The starting design is a 92-residue minibinder directed at a DUF1934 domain-containing protein from Bacillales. Structures and binding effects alike come from computational prediction, with nothing measured in the laboratory.

Target sequence: MPDNQPHKYGVSITLASRYDGETSVLSVGGEAVQKGKQLYIRFEEPGQGPQGPEVSVRTTIKILEDELRIIRHGGVESEQSFQSGRRLPGFYRSPYTQFNLSTETSTLGISRQGRSLTAAWEYELYVYDEPSGQFAISLHIQEEP

Starting design: MTREEFLELFKRMREAVEQDNQEELKKIMKDLGDEILAFARALFRKSLKDGEDQAIYTFAVKYHISKVLKGEPYDKKLFINFSSMVIEFIEQ

Predicted complex (target, then binder):
């Protein structure tokens, strides 16, 4: 019988973000699910916010050949999509604030080698249609034993 | 501004919001809105790991300062939580 179930494996995730002249790095463990050409990366981290009750934030990064989508649930609900040369809609919602977002992606590069993946993209964040920051992101996914 | 001056500013701001004192809040934002926003930006850079969250929350503070200055509805919960976070940070 062919195996039609998605392949699921543990990964280490390094997500670096450059914004306003500074770089921040998130390094976490998570899992990857390969389903056809789609790769789903899932991880959890403690919630953050200026104040208020927070549960953890569960993040899914959906990776296709030429598009990357970041989805958050829990302490924050958000969605953002990235595709080279396009400005795509998104949203950000927490108990205290809600904004329509969009991301205008200038470049997006995705490179896979086996179960390892590197992605890098640059975008402008718009909040209520106002430019609110320029970002450069790198993502490195590596299979864990 | 000194550490003590910021502490008193944010206590004054929180009280104005809690008491629904729109005139006092407008005066605070007119006189010191730029300082409040600068402090918010610095605080969020230190307390939030995600740069996008930093940008979004900094913009939210800016947006609602503008609402107060225009006499329009603003996000009271944001300002209560923000001022309390600042007070706790300063008093550590």
């Amino acid at each position: 019988m062919p195996d039609n179930q998605p392949h699921k494996y543990g990964v280490s995730i390094t997500l670096a973000s450059r914004y306003d002249g500074e770089t921040s790095v998130l390094s976490v463990g998570g899992e990857a699910v390969q389903k056809g050409k789609q790769l789903y990366i899932r991880f959890e981290e403690p919630g953050q916010g200026p104040q208020g009750p927070e549960v953890s934030v569960r993040t899914t990064i959906k990776i296709l050949e030429d598009e990357l989508r970041i989805i958050r649930h829990g302490g924050v609900e958000s969605e953002q999509s990235f595709q080279s040369g396009r400005r795509l809609p998104g949203f950000y919602r927490s108990p205290y604030t809600q904004f329509n977002l969009s991301t205008e992606t200038s470049t997006l590069g995705i490179s896979r080698q086996g179960r390892s993946l590197t992605a890098a993209w640059e975008y402008e964040l718009y909040v209520y249609d106002e430019p609110s920051g320029q970002f450069a992101i790198s993502l490195h996914i590596q299979e864990e034993p | 501004m000194t550490r003590e001056e910021f502490l008193e500013l944010f206590k004054r701001m929180r009280e104005a919001v809690e008491q629904d004192n729109q005139e006092e809040l407008k005066k605070i934002m007119k006189d010191l809105g730029d300082e409040i926003l600068a402090f918010a930006r610095a605080l969020f850079r230190k307390s939030l790991k995600d740069g996008e969250d930093q940008a979004i929350y900094t913009f939210a503070v800016k947006y609602h300062i503008s609402k107060v200055l225009k006499g329009e509805p603003y996000d009271k919960k944001l300002f209560i939580n923000f001022s309390s976070m600042v007070i706790e940070f300063i008093e550590q």

The binder lays helix 3 across the target's strands and adjoining loops. From this helix, Glu52, Asp53 and Tyr57 make polar contacts, while Ile56, Tyr57, Phe59 and Ala60 meet a largely hydrophobic surface that includes target Tyr92, Phe99, Leu101 and Val127. Arg45 in helix 2 pairs with target Asp20, the following loop lies beside target Gln48, and helix 4 reaches target Pro50 and Tyr96. Each design below is compared with the parent sequence, meaning the best design up to that point.

The K49P/Y57L design is set against the parent sequence, and its predicted binding is indistinguishable. Proline in the binder's loop gives up backbone hydrogen bonds to target Ser24 and Gln48. Leu57 cannot hydrogen bond to target Ser94 but lies against Tyr92 and Tyr96, so hydrophobic contact may be enough here in this background. Neither mutation is kept.

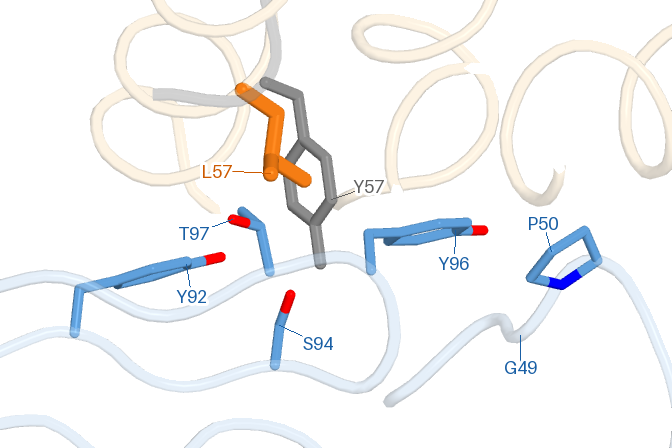
Y57L near target Tyr92, Ser94 and Tyr96, with the old side chain in gray, the new one in orange and target residues in blue. Only one of the repeated predictions is pictured each time, with dashes for its possible hydrogen bonds; the text counts only contacts that most of the models share.

For R45K/I56L, the model expects binding to hold. Lys45 retains the positive charge and pairs with target Glu22 in place of Asp20. Leu56 stays against target Tyr92 and trades Leu101 for Phe99. Both mutations preserve the chemistry of their sites, which plausibly explains the tie, and the parent sequence stands.

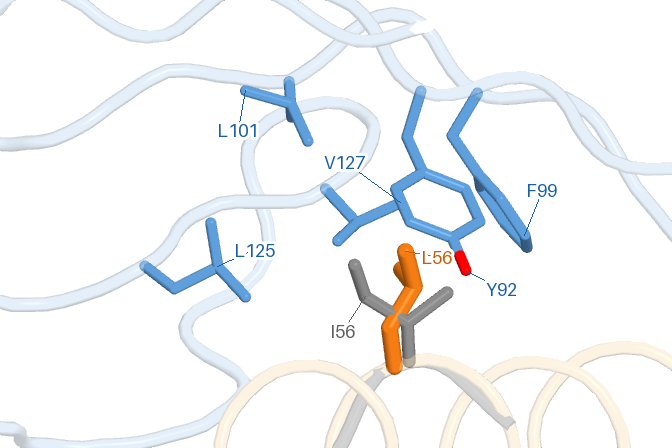
I56L among target Tyr92, Phe99 and Leu101.

The F59I/S84A form of the binder is predicted to grip the target about as tightly. Ile59 in helix 3 keeps hydrophobic contact with target Val127 and exchanges Glu130 for Ser132, while binder Lys62 gains a salt bridge to Glu130. Position 84 in helix 4 has no lasting contact in either form. The pair is not adopted.

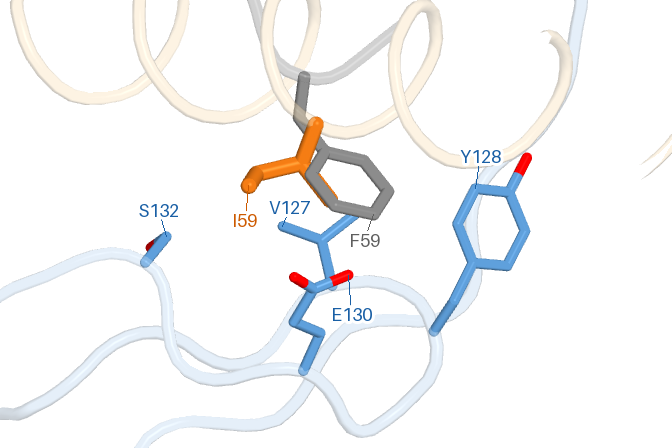
F59I beside target Val127, Glu130 and Ser132.

D53E/M85L brings a large improvement in predicted affinity over the parent sequence. The longer Glu53 gives up the salt bridge to target Arg72, but keeps the hydrogen bond to Tyr92, rests against that residue and reaches the backbone of Gly49. Leu85 loses methionine's contact with target Pro50, which binder Leu48 now touches. The extra reach of glutamate is a plausible cause, although the mutations are not separated. This design becomes the parent sequence.

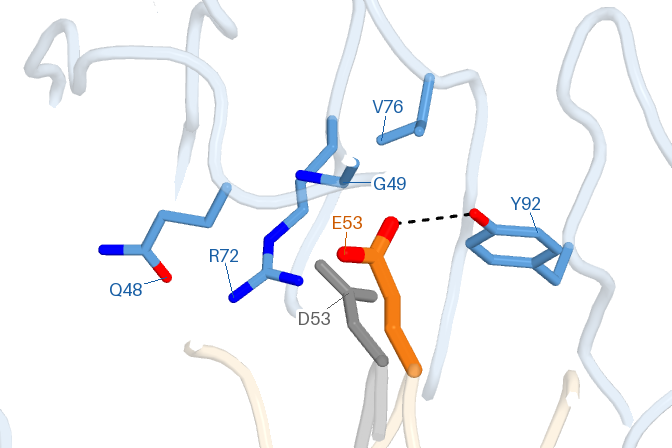
D53E with target Gly49, Arg72 and Tyr92.

With E53R/I56A, computed affinity is far lower. Arg53 still touches target Tyr92 but loses the hydrogen bonds to it and to Gly49, and it brings a positive charge to a site near target Arg72. The small Ala56 retains only target Phe99, leaving Tyr92 and Leu101. Lost polar bonding and lost hydrophobic bulk could both contribute, and the design is dropped.

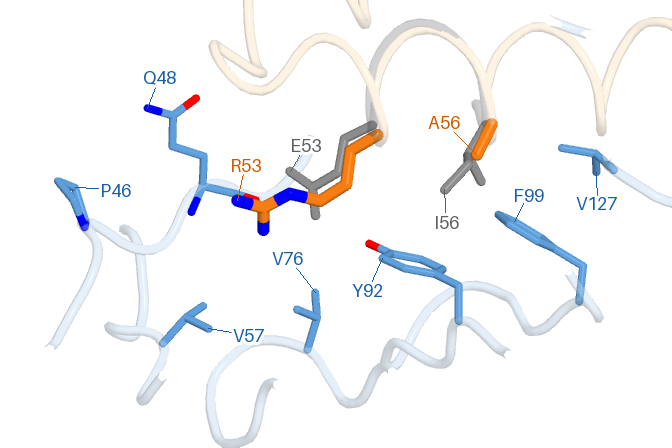
E53R and I56A near target Gln48, Tyr92 and Phe99.

Compared with the parent sequence, E52D/E53P is predicted to bind far more weakly. Neither new residue keeps a stable contact, so the hydrogen bonds from Glu52 to target Gln80 and Tyr123 disappear along with those of Glu53. The binder shifts on the target, and its Arg45 separates from target Asp20. Aspartate has a shorter reach, and proline has no group to replace the carboxylate. Both are discarded.

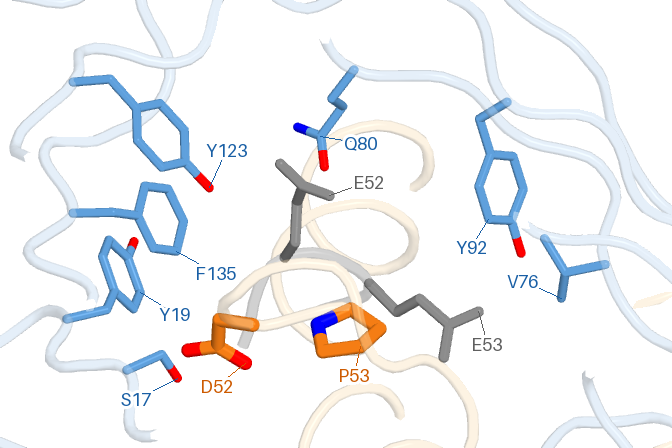
E52D and E53P with target Gln80, Tyr92 and Tyr123.

For Y57V/F59L, the model expects binding to fall sharply. In the parent sequence, Tyr57 spans target Pro50, Tyr92, Tyr96 and Thr97 and hydrogen bonds to Tyr92 and Ser94. Valine, apparently too short, keeps none of this. Leu59 stays by target Val127 but leaves the aromatic Phe99 and Tyr128, which may add to the loss. The parent sequence is retained.

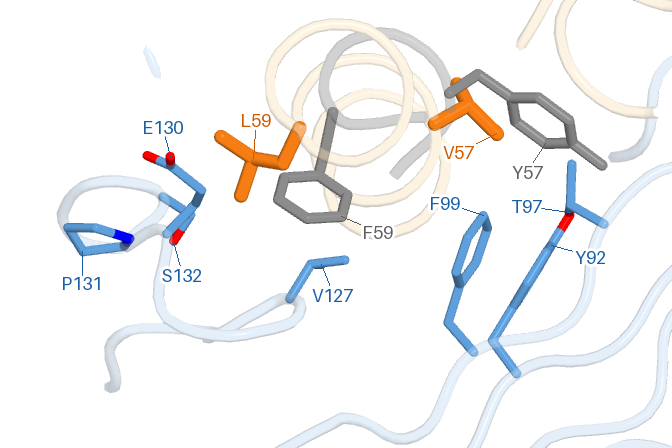
Y57V and F59L near target Tyr92, Thr97, Phe99 and Val127.

The Y57Q/Y63V binder is modelled as holding the target much less tightly. Gln57 preserves a hydrogen bond to target Tyr92 but none of the ring's packing, whereas Val63, further along helix 3, still meets target Tyr128. The contacts suggest that a polar group alone cannot replace Tyr57, though the pair is not separated. Neither mutation is carried forward.

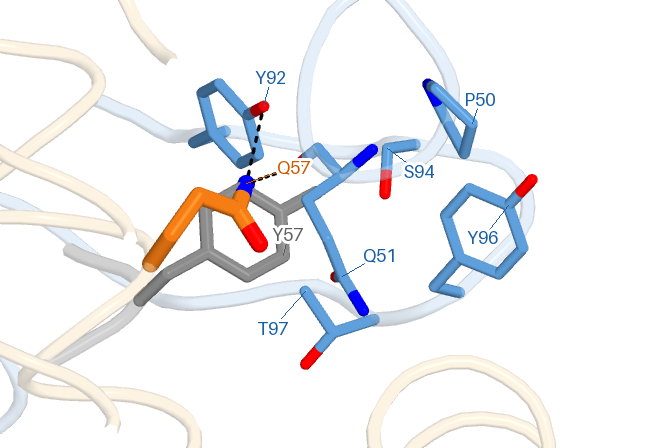
Y57Q with target Pro50, Tyr92, Ser94 and Tyr96.

I56L/K77H shows a large decline in predicted affinity. Leu56 keeps target Tyr92, Phe99 and Leu101 and adds Leu125 and Val127, while position 77 in helix 4 only grazes the target before and after. These contacts do not explain the result. I56L was tolerated earlier with a different partner mutation and parent sequence, so leucine cannot simply be blamed. The design is set aside.

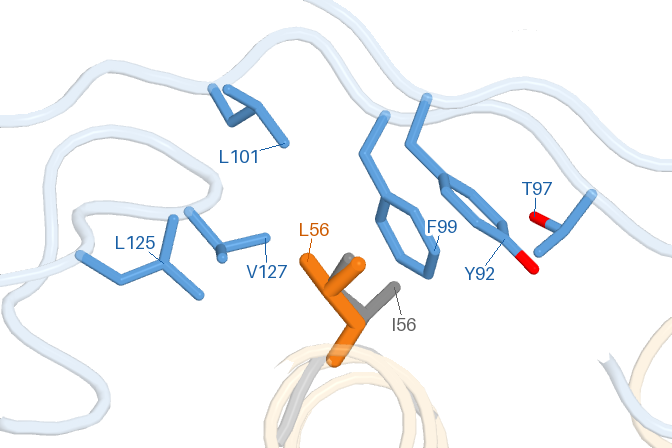
I56L among target Tyr92, Phe99, Leu101, Leu125 and Val127.

For L48A/K77E, computed affinity is lower than that of the parent sequence. Leu48 in the binder's loop covers target Gly49 and Pro50, while alanine only brushes Pro50. Glu77 gains contact with target Tyr96, but the bonds from binder Glu52 to target Tyr123 and from Tyr57 to Ser94 are lost. A smaller loop residue may seat helix 3 less well. Neither change is kept.

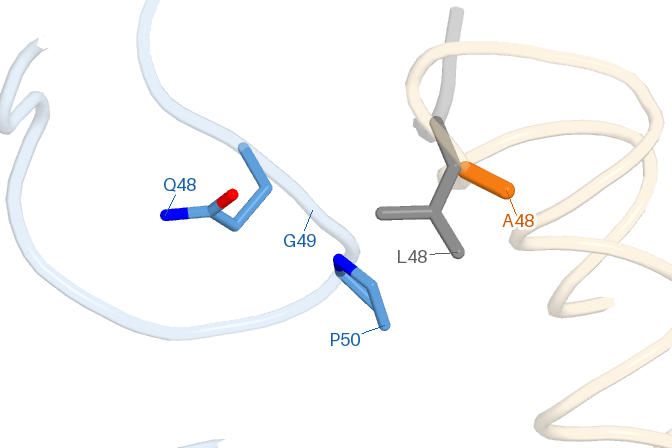
L48A beside target Gln48, Gly49 and Pro50.

When A55L/F59Y is set against the parent sequence, its predicted binding is far inferior. Leu55 extends from target Tyr19 to Ser132 and Phe135. Tyr59 keeps target Val127 and Glu130 but leaves Phe99 and Tyr128, and binder Tyr57 loses target Tyr96. The added bulk may disturb how helix 3 sits despite making new contacts. The parent sequence stands.

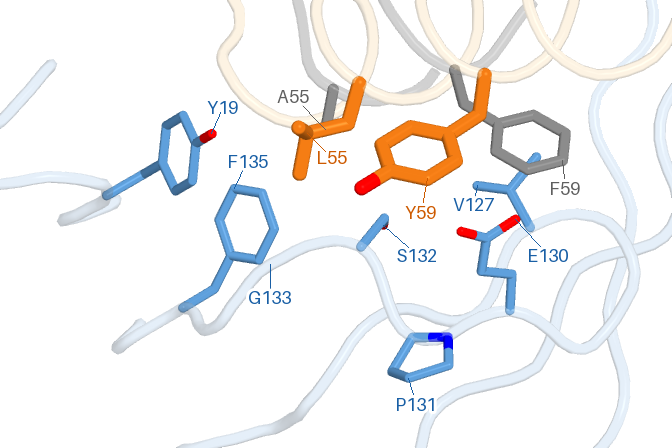
A55L and F59Y with target Tyr19, Val127, Ser132 and Phe135.

The model expects binding to fall with K49L/Y57R. Leu49 makes backbone hydrogen bonds to target Ser24 and Gln48. Arg57 bonds to the Gln48 backbone but abandons the site around target Tyr92 and Tyr96. The new polar contacts apparently fail to make up for the ring's packing, and the design is not adopted.

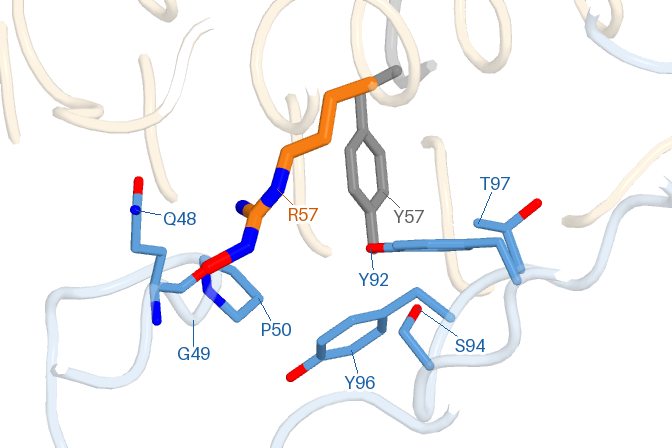
Y57R near target Gln48, Tyr92 and Tyr96.

The Y57E/A60G form is predicted to grip the target far less tightly. Glu57 retains hydrogen bonds to target Tyr92 and Ser94 and contact with Tyr96, but loses Pro50 and Thr97. Gly60 lacks the methyl group that met target Phe99, and the binder shifts position. Reduced hydrophobic contact and a more flexible helix are both plausible causes. The mutations are dropped.

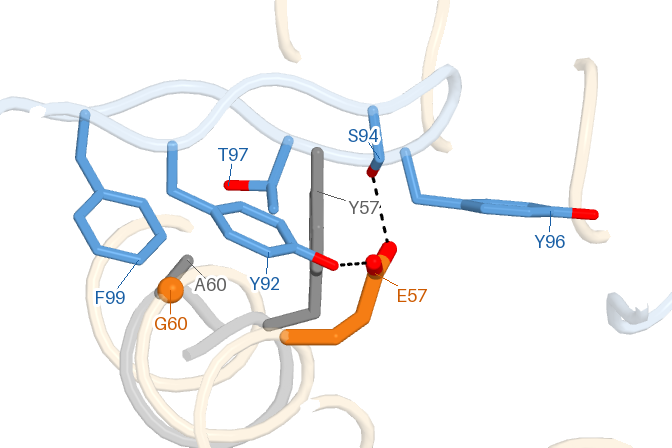
Y57E and A60G with target Tyr92, Ser94, Tyr96 and Phe99, the old binder overlaid on the new pose.

N81G/F82L gives a large improvement in predicted affinity. Asn81 in helix 4 lay against target Tyr96 and Phe82 had no lasting contact; their replacements only skim Tyr96. The gains appear elsewhere, as binder Leu85 meets target Tyr96, Leu78 meets Gln98 and Tyr63 meets Phe99. Smaller side chains may let helix 4 settle closer, though neither mutation can be credited alone. This design becomes the parent sequence.

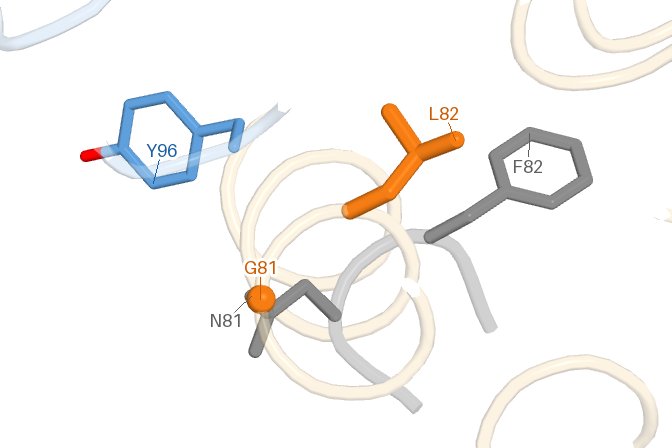
N81G and F82L beside target Tyr96.

With R45L/F89Y, computed affinity is far lower than that of the new parent sequence. Arg45 forms salt bridges with target Asp20 and Glu22 and bonds to the Asp20 backbone, and leucine loses all of this. Position 89 in helix 4 gives up only a marginal contact with target Pro50. Removing the charge beside an acidic patch is the likelier cause, and the design is discarded.

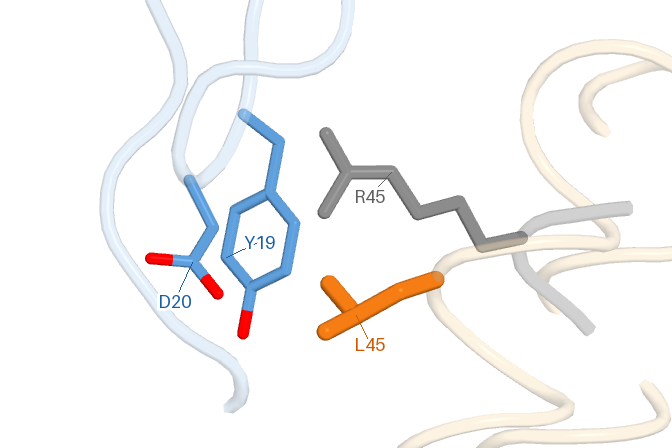
R45L near target Tyr19 and Asp20, the old binder overlaid on the new pose.

The R45K/E52S design is indistinguishable from the parent sequence in predicted binding. Lys45 maintains the salt bridges to target Asp20 and Glu22, consistent with charge being what matters there. Ser52 keeps target Phe135 but loses Leu125 and the hydrogen bonds to Gln80 and Tyr123, which therefore seem dispensable in this background. The parent sequence is retained.

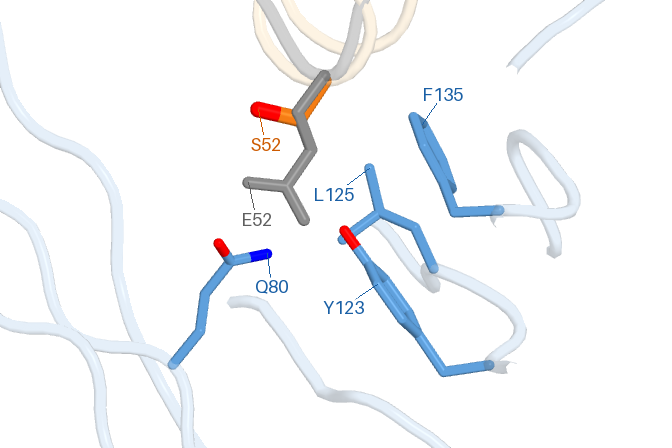
E52S with target Gln80, Tyr123, Leu125 and Phe135.

The best design overall carries D53E, N81G, F82L and M85L. It is predicted to bind far better than the starting design, and its interface is modelled with confidence.

Final sequence: MTREEFLELFKRMREAVEQDNQEELKKIMKDLGDEILAFARALFRKSLKDGEEQAIYTFAVKYHISKVLKGEPYDKKLFIGLSSLVIEFIEQ

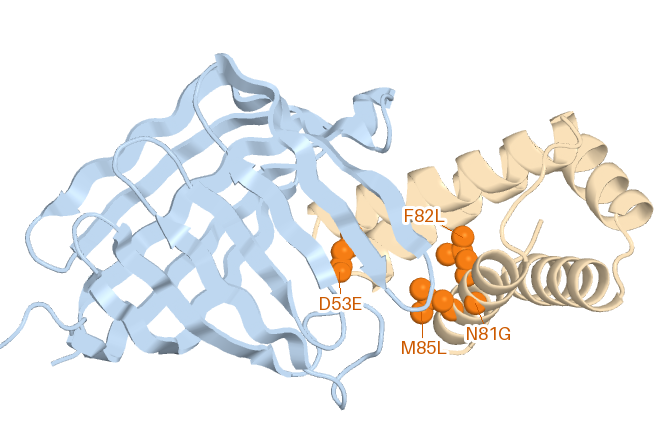
The whole final complex, with the target in pale blue, the binder in pale orange and side chains that differ from the start as orange spheres.

The predictions favor a binder whose helix 3 covers the target's aromatic surface, with Glu53 bonded to target Tyr92, a sizeable aliphatic residue at 56, Tyr57 by target Tyr92, Ser94 and Tyr96, and Phe59 and Ala60 against target Phe99. Leucine at 57 and isoleucine at 59 are tolerated in the starting background, and serine at 52 in the final one. Around this core, the predictions favor arginine or lysine at 45 facing target Asp20 and Glu22, Leu48 against target Pro50, and Gly81 with Leu82, a pair that accompanies Leu85 reaching target Tyr96. They disfavor designs with arginine or proline at 53, a short or non-aromatic polar residue at 57, less bulk at 48, 56 or 60, more bulk at 55 and 59 together, or no positive charge at 45. Because the mutations come in pairs, these preferences for individual positions remain inferences.